Fitting a minibinder to a sterol-binding protein

The surface this binder covered was a methionine-rich helical patch, together with a short stretch of strand and part of another helix, on a sterol-binding protein from the Bacteroidota/Chlorobiota group. Every structure and outcome here was computed rather than measured, with each effect judged by comparing predicted interfaces.

The target sequence: MAIETLHDLFEAYQKNFVPERAEGIDATFQLHLSGEGGGDFVLRVRDGHLTIEEGVAENPTTTLRASARDWIDLSLGRANPMTLMMTGRLKVSGSIPMATKFQSMFRTG

The starting binder, 80 residues in four helices: ESLRLRIIRRLRKLYLEDKEAAKREIERLRRIIEEREGELSEEEEEEGERLEQVFDFMEHAGPEDRRIVREGLAEYEAMA

This is the structural model for those sequences.
């Protein structure tokens, strides 16, 4: 299974989303992904469901800024989020605990 | 050696040995950064923002996140 684009990644997010790991969560994640193939995306987690739409949310719980390439690498476990934050390649605004929780909502295998 | 790198090396050592000591050190560093607010260059302000994100992540890291913290700090240190 090759993931090379954000389209591929977001399909994988839907497939690998684990509702039980998102119980009680009502959060809106704003992604601002730069570079080739990037864009602005709103990921909503509510009632054990994940929805993904292109756009800008009015009051997101957490905003994450990175290049599309770095975001894909992070999501695939090829980059460490601490390293990306320390080098300015990942910026997290709003709820840091929710940002860390987001990654735990998906199957890794 | 940048100030950020020296801070990260110190926090990595404390984090591996005593998470509560690392938490206290984070609080101390926050006060130092806060005391210099308005005196920092644009680059120093950016460094402070990056450190604050790292501090927040480390403070909220659970047992599952300890490997991410340890490996990330080591990777950044090796880049310098």
């Amino acid at each position: 299974m090759a993931i090379e684009t954000l389209h591929d990644l977001f399909e994988a997010y839907q497939k690998n989303f684990v509702p039980e790991r998102a119980e009680g969560i009502d959060a809106t994640f704003q992604l601002h992904l730069s570079g080739e193939g990037g864009g602005d995306f709103v990921l909503r987690v509510r009632d054990g469901h994940l929805t993904i739409e292109e756009g800008v949310a009015e009051n997101p719980t957490t905003t994450l800024r990175a290049s599309a390439r770095d975001w894909i690498d992070l999501s695939l476990g090829r980059a460490n989020p601490m390293t990306l934050m320390m080098t300015g390649r990942l910026k997290v605004s709003g709820s840091i605990p929710m940002a860390t929780k987001f990654q735990s909502m998906f199957r890794t295998g | 050696e940048s100030l950020r790198l020296r801070i990260i090396r110190r926090l990595r050592k404390l984090y591996l040995e005593d998470k509560e000591a690392a938490k206290r050190e984070i609080e101390r560093l926050r006060r130092i950064i806060e005391e210099r607010e308005g005196e920092l260059s644009e680059e120093e302000e950016e460094e402070g923002e990056r450190l604050e994100q790292v501090f927040d992540f480390m403070e909220h890291a659970g047992p599952e996140d300890r490997r991410i913290v340890r490996e990330g700090l080591a990777e950044y240190e090796a880049m310098a």

Residues named from N80 upward are the target's, and lower numbers are the binder's. Binder helices 3 and 4 made most of the contacts, and helix 1 reached in toward target M86. Each design was made from the best one so far, called the baseline.

The first design changed Q to R at position 53, D to A at position 56 and E to R at position 71. Q53 had rested against target K91 and hydrogen-bonded to the V92 backbone, D56 had touched I96, and E71 had grazed N80. The result was less likely to bind, by the model, and was dropped. It could not be placed on the target with confidence. Repulsion between R53 and K91 was one possible cause.

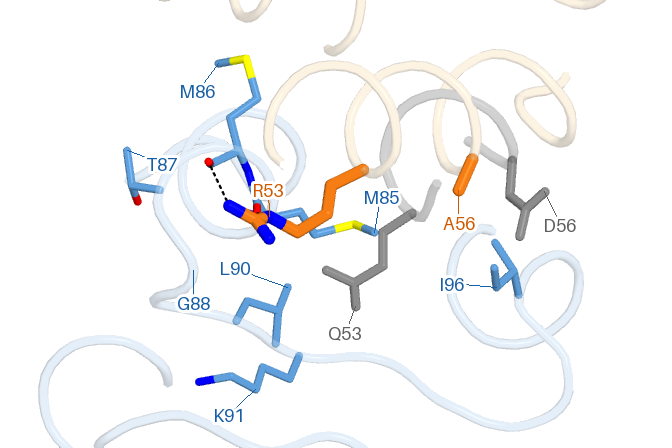
Q to R at position 53 and D to A at position 56 near target K91 and I96, with old side chains gray, new ones orange and target residues blue. In every panel, a dashed line is a polar contact in that particular model; only those that persist from model to model count as bonds in the text.

Next came R to M at position 4, in helix 1, where the arginine had only brushed target M86. This design was predicted to bind far more tightly and became the baseline. M4 packed against M86, probably because a flexible, nonpolar side chain suited that greasy surface better than a charged one.

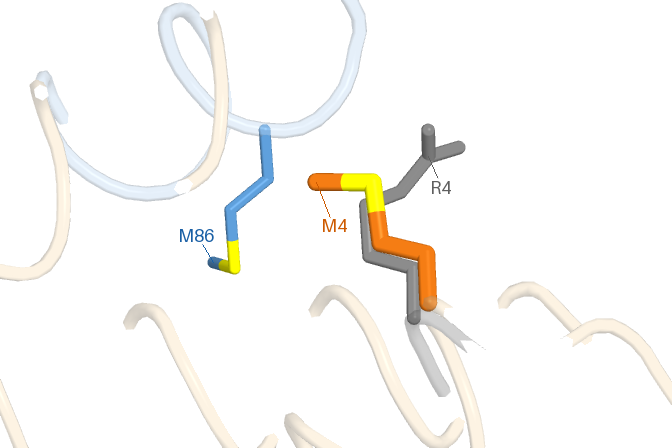
R to M at position 4, beside target M86.

In helix 3, Q to N at position 53 was paired with D to A at position 56. Q53 had been touching target M85 and K91 and bonding to the backbone of L90 and V92, while D56 lay against I96. The pair brought a predicted gain and was kept. N53 held the V92 bond and sat against M85 and V92, and A56 still met I96. Removing a charge beside isoleucine may have helped, but neither mutation was tested alone.

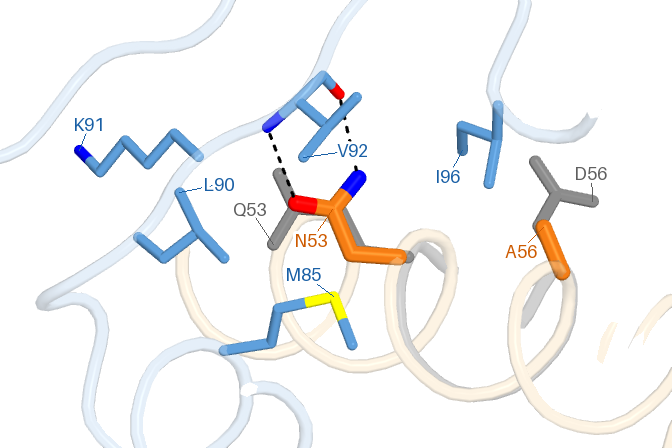
Q to N at position 53 and D to A at position 56, with target M85, K91, V92 and I96.

Another design changed E to P at position 1, E to A at position 37 and E to R at position 45. None of these glutamates had consistently touched the target. Binding was predicted to be tighter, and all three mutations were carried forward. The new residues also stayed off the target, and binder V69 lost a contact with M82, so the interface did not explain the gain.

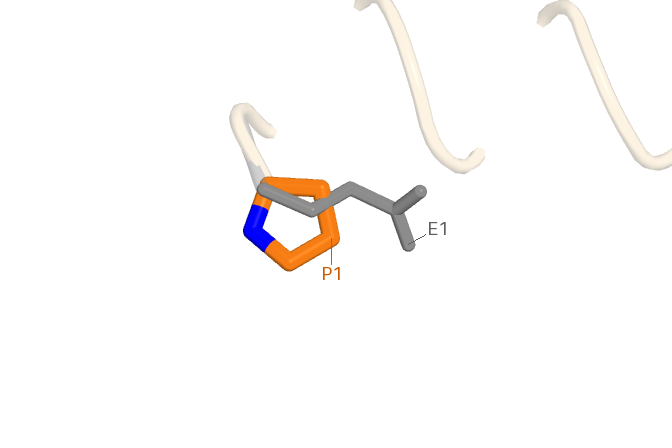
E to P at position 1, with no target residue close enough to show.

M to L at position 4 replaced the methionine lying against target M86. The model predicted weaker binding, so M4 stayed. Leucine still reached M86, but binder V54 lost touch with M85. A branched side chain may have adapted to the patch less readily than methionine.

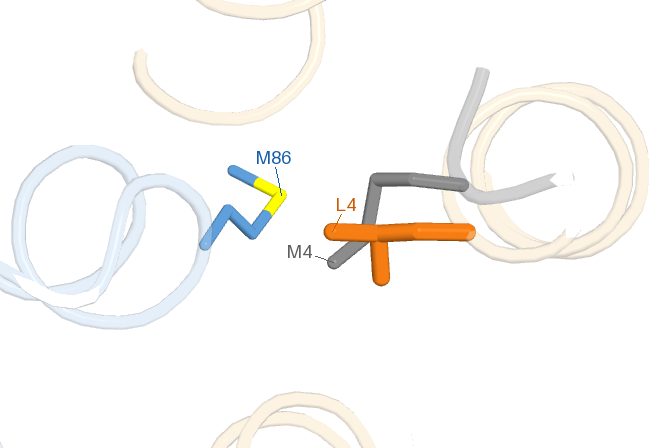
M to L at position 4, beside target M86.

Y to D at position 15 came with R to K at position 50. Y15, in a loop, had no lasting target contact, whereas R50 had hydrogen-bonded to the M86 backbone and leaned on T87 and G88. This was a predicted loss, and neither was kept. K50 touched M86 and G88 without the hydrogen bond, although V69 regained M82. Arginine's broad tip may have been better placed to reach that backbone, though position 15 could also have mattered.

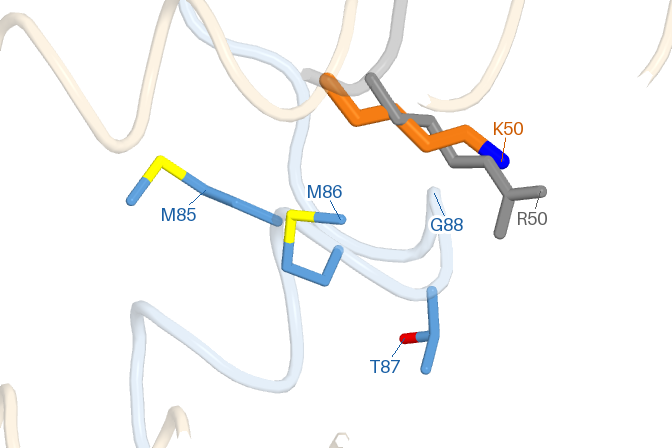
R to K at position 50, near target M86, T87 and G88.

E to A at position 27 altered a helix 2 residue away from the interface. Predicted binding was essentially unchanged, and the baseline stood. The alanine did not engage the target either.

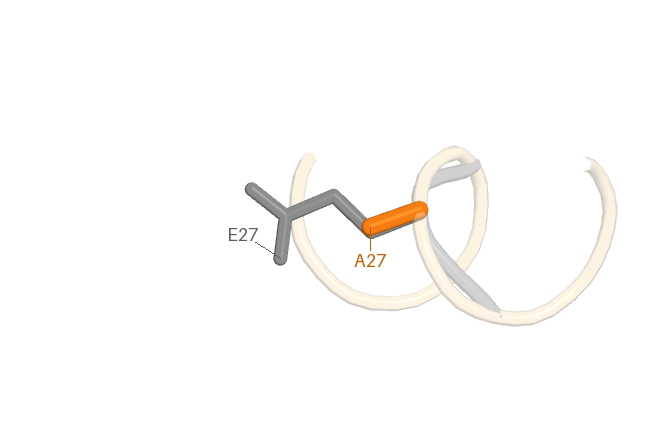
E to A at position 27, with no target residue nearby.

G to A at position 48 added a methyl group at a helix 3 site with no regular target partner. The design was about as likely to bind, by the model, and was set aside. Alanine generally favors helices, but it made no new contact here.

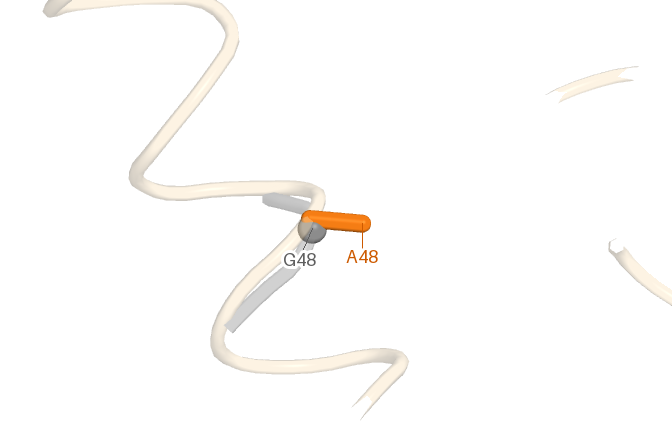
G to A at position 48, with no target residue in range.

Earlier in that helix, E to P at position 42 replaced another residue outside the interface. There was neither a clear predicted gain nor a loss, so E42 remained. The proline likewise stayed clear of the target.

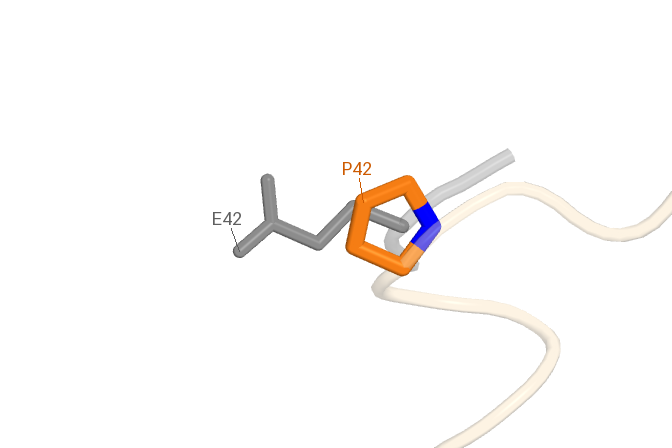
E to P at position 42, with no target residue close by.

Helix 4 then received I to Q at position 68, E to Y at position 71 and E to H at position 75. I68 had covered target P81 and bonded through its backbone to N80, E71 had skimmed N80, and E75 had both packed against and hydrogen-bonded to T83. The design was predicted to bind far more weakly and was discarded. Most of those contacts survived, but H75 kept only the hydrogen bond, and M4 came away from M86. Poorer packing may have contributed, with no single mutation clearly responsible.

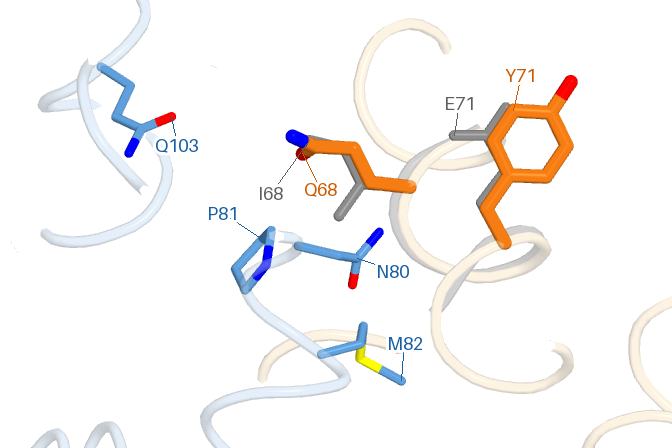
I to Q at position 68 and E to Y at position 71, near target N80 and P81.

The following design combined R to I at position 50, F to I at position 57 and G to Q at position 72. R50 had engaged target M86 through G88, F57 had spanned P81, M82, M85 and T100, and the G72 backbone had bonded to T83. The predicted loss was large, and the baseline held. With no reliable bound structure, the reasons were guesses: isoleucine could replace neither arginine's hydrogen bond nor phenylalanine's broad ring, and glutamine may have crowded the glycine site.

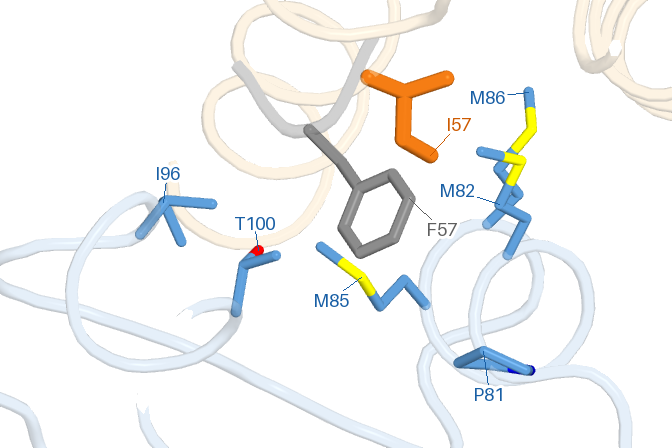
F to I at position 57, among target P81, M82, M85 and T100.

E to Y at position 75 changed only the glutamate that touched and bonded to target T83. It left the binder less likely to bind, by the model, and was not kept. Tyrosine lay against T83 without a hydrogen bond, suggesting that the polar interaction mattered.

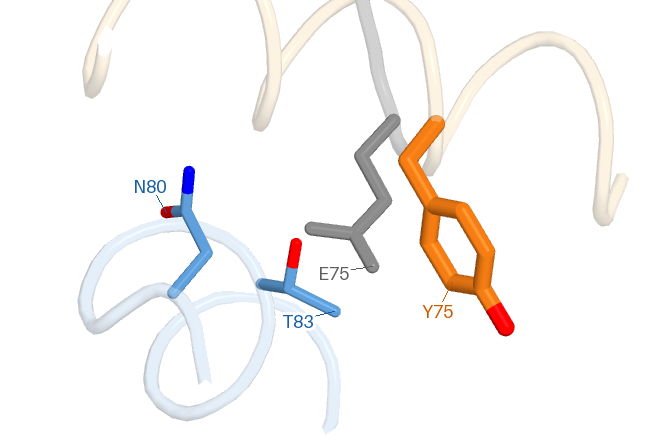
E to Y at position 75, near target N80 and T83.

R to L at position 12 was joined by N to Q at position 53. R12 had no stable target contact, while N53 had touched M85 and V92 and bonded to the V92 backbone. Much weaker binding was predicted, and both were dropped. L12 reached M82 and M86, and Q53 shifted to K91 while keeping the bond. However, M4 lost M86, and V54 lost both M85 and M86. The new contacts may have come at the expense of better existing ones.

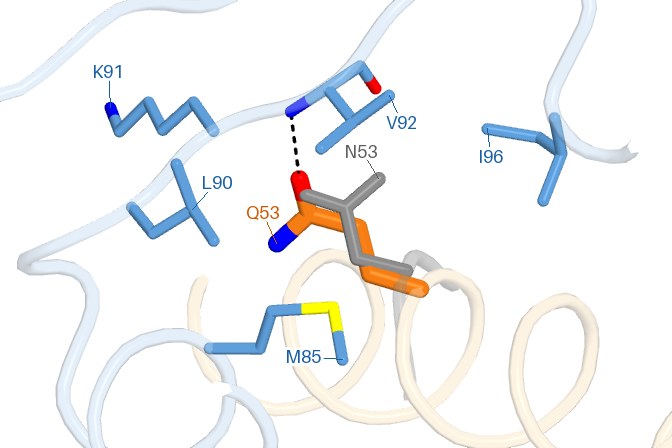
N to Q at position 53, with target M85, K91 and V92.

Then came I to V at position 8, Y to N at position 15 and R to E at position 67. Only I8 had steadily touched the target, at M86. This design was more likely to bind, by the model, and became the baseline. V8 only grazed M86, while V69 settled onto M82. A small repacking was plausible, but the credit could not be divided among the mutations.

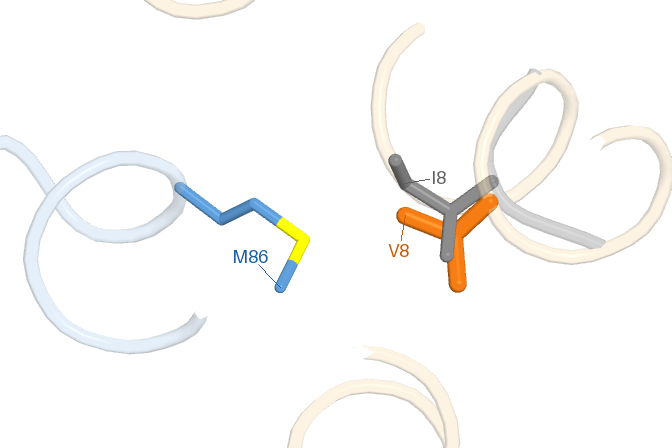
I to V at position 8, beside target M86.

N to E at position 53 replaced the asparagine that met target M85 and V92. Predicted binding held about level, so N53 stayed. E53 kept the V92 contacts and formed a salt bridge with K91, but it left M85, and V54 lost M86. The charge pairing may have offset the lost packing.

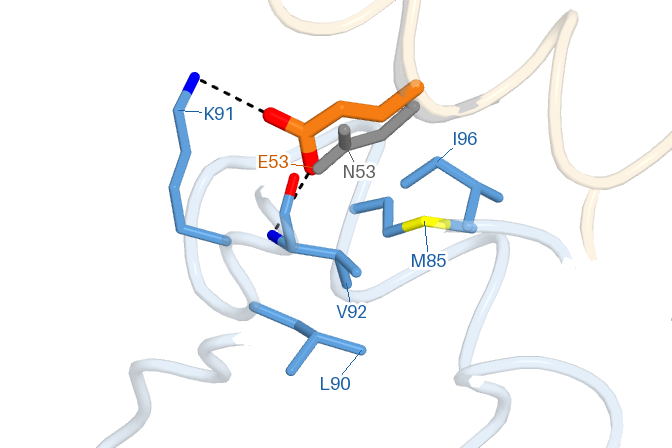
N to E at position 53, with target M85, K91 and V92.

A further design made I to F at position 32, N to Q at position 53 and G to A at position 72. I32 had been off the interface, N53 against target M85 and V92, and G72 bonded through its backbone to T83. The combination was a predicted loss and was abandoned. F32 stayed off the target, and Q53 again moved to K91. A72 touched M82 and T83 without the backbone bond, while L73 lost M86 and E75 lost its packing on T83. The added methyl may have nudged helix 4 away, though it was not tested alone.

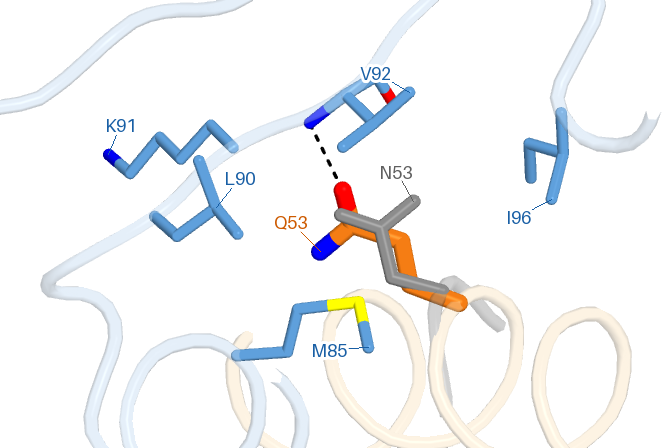
N to Q at position 53, near target M85, L90, K91 and V92.

E to S at position 71, L to Y at position 73 and E to S at position 75 came together. E71 had brushed target N80, L73 had covered M82 and M86, and E75 had held T83. The design was predicted to bind more weakly and was not adopted. S71 gained a hydrogen bond to N80, Y73 kept both methionines and V8 closed on M86, but S75 scarcely reached T83. That lost grip may have outweighed the additions.

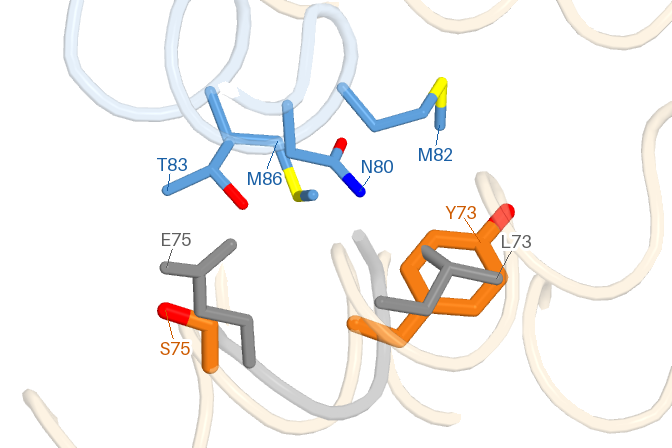
L to Y at position 73 and E to S at position 75, with target M82, T83 and M86.

E to A at position 71 trimmed the glutamate at the fringe of target N80. Predicted binding hardly moved, and the baseline was retained. Alanine made the same glancing contact, suggesting that this side chain contributed little.

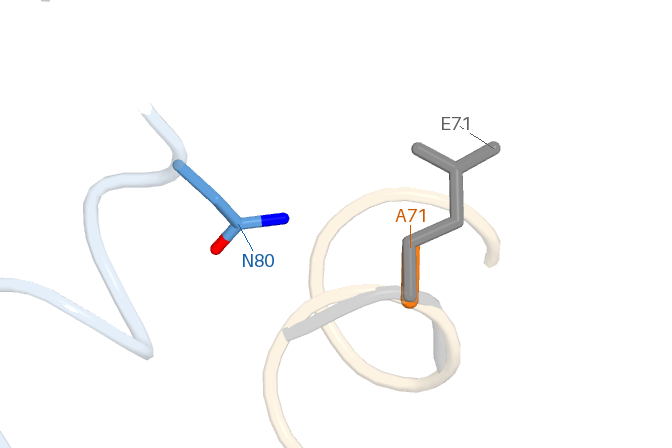
E to A at position 71, beside target N80.

The best design overall carried P1, M4, V8, N15, A37, R45, N53, A56 and E67. It was predicted to bind far more tightly than the starting binder, with a confidently modelled interface.

Its sequence: PSLMLRIVRRLRKLNLEDKEAAKREIERLRRIIEERAGELSEEEREEGERLENVFAFMEHAGPEDREIVREGLAEYEAMA

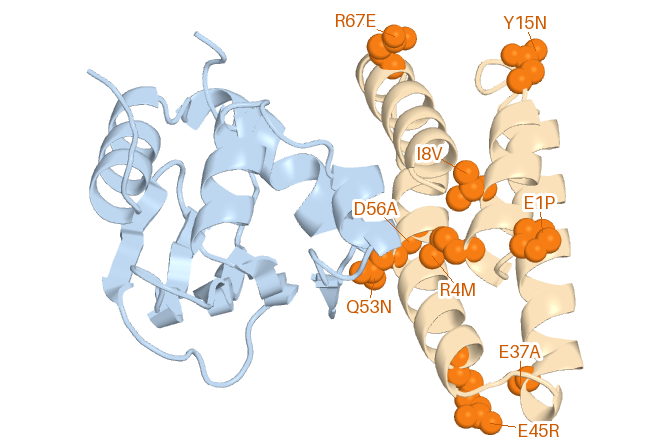
The whole final complex, with the target pale blue, the binder pale orange and side chains that differ from the start as orange spheres.

The predictions favored a nonpolar cover over target M82, M85 and M86, supplied by binder M4, V54, F57, M58, V69, L73 and Y76. Methionine at position 4 had the clearest support, beating both arginine and leucine. At the edges, A56, H60 and I68 met target I96, P97 and P81, respectively.

Around that cover, the predictions favored specific hydrogen bonds: arginine at position 50 to the M86 backbone, asparagine or glutamate at position 53 to the V92 backbone, and both the G72 backbone and glutamate at position 75 to T83. They argued against tyrosine at position 75. With less certainty, since these mutations came in groups, they also argued against replacing R50 or F57, enlarging G72, putting arginine or glutamine at position 53, or adding a leucine at position 12 where the target's methionines were already covered.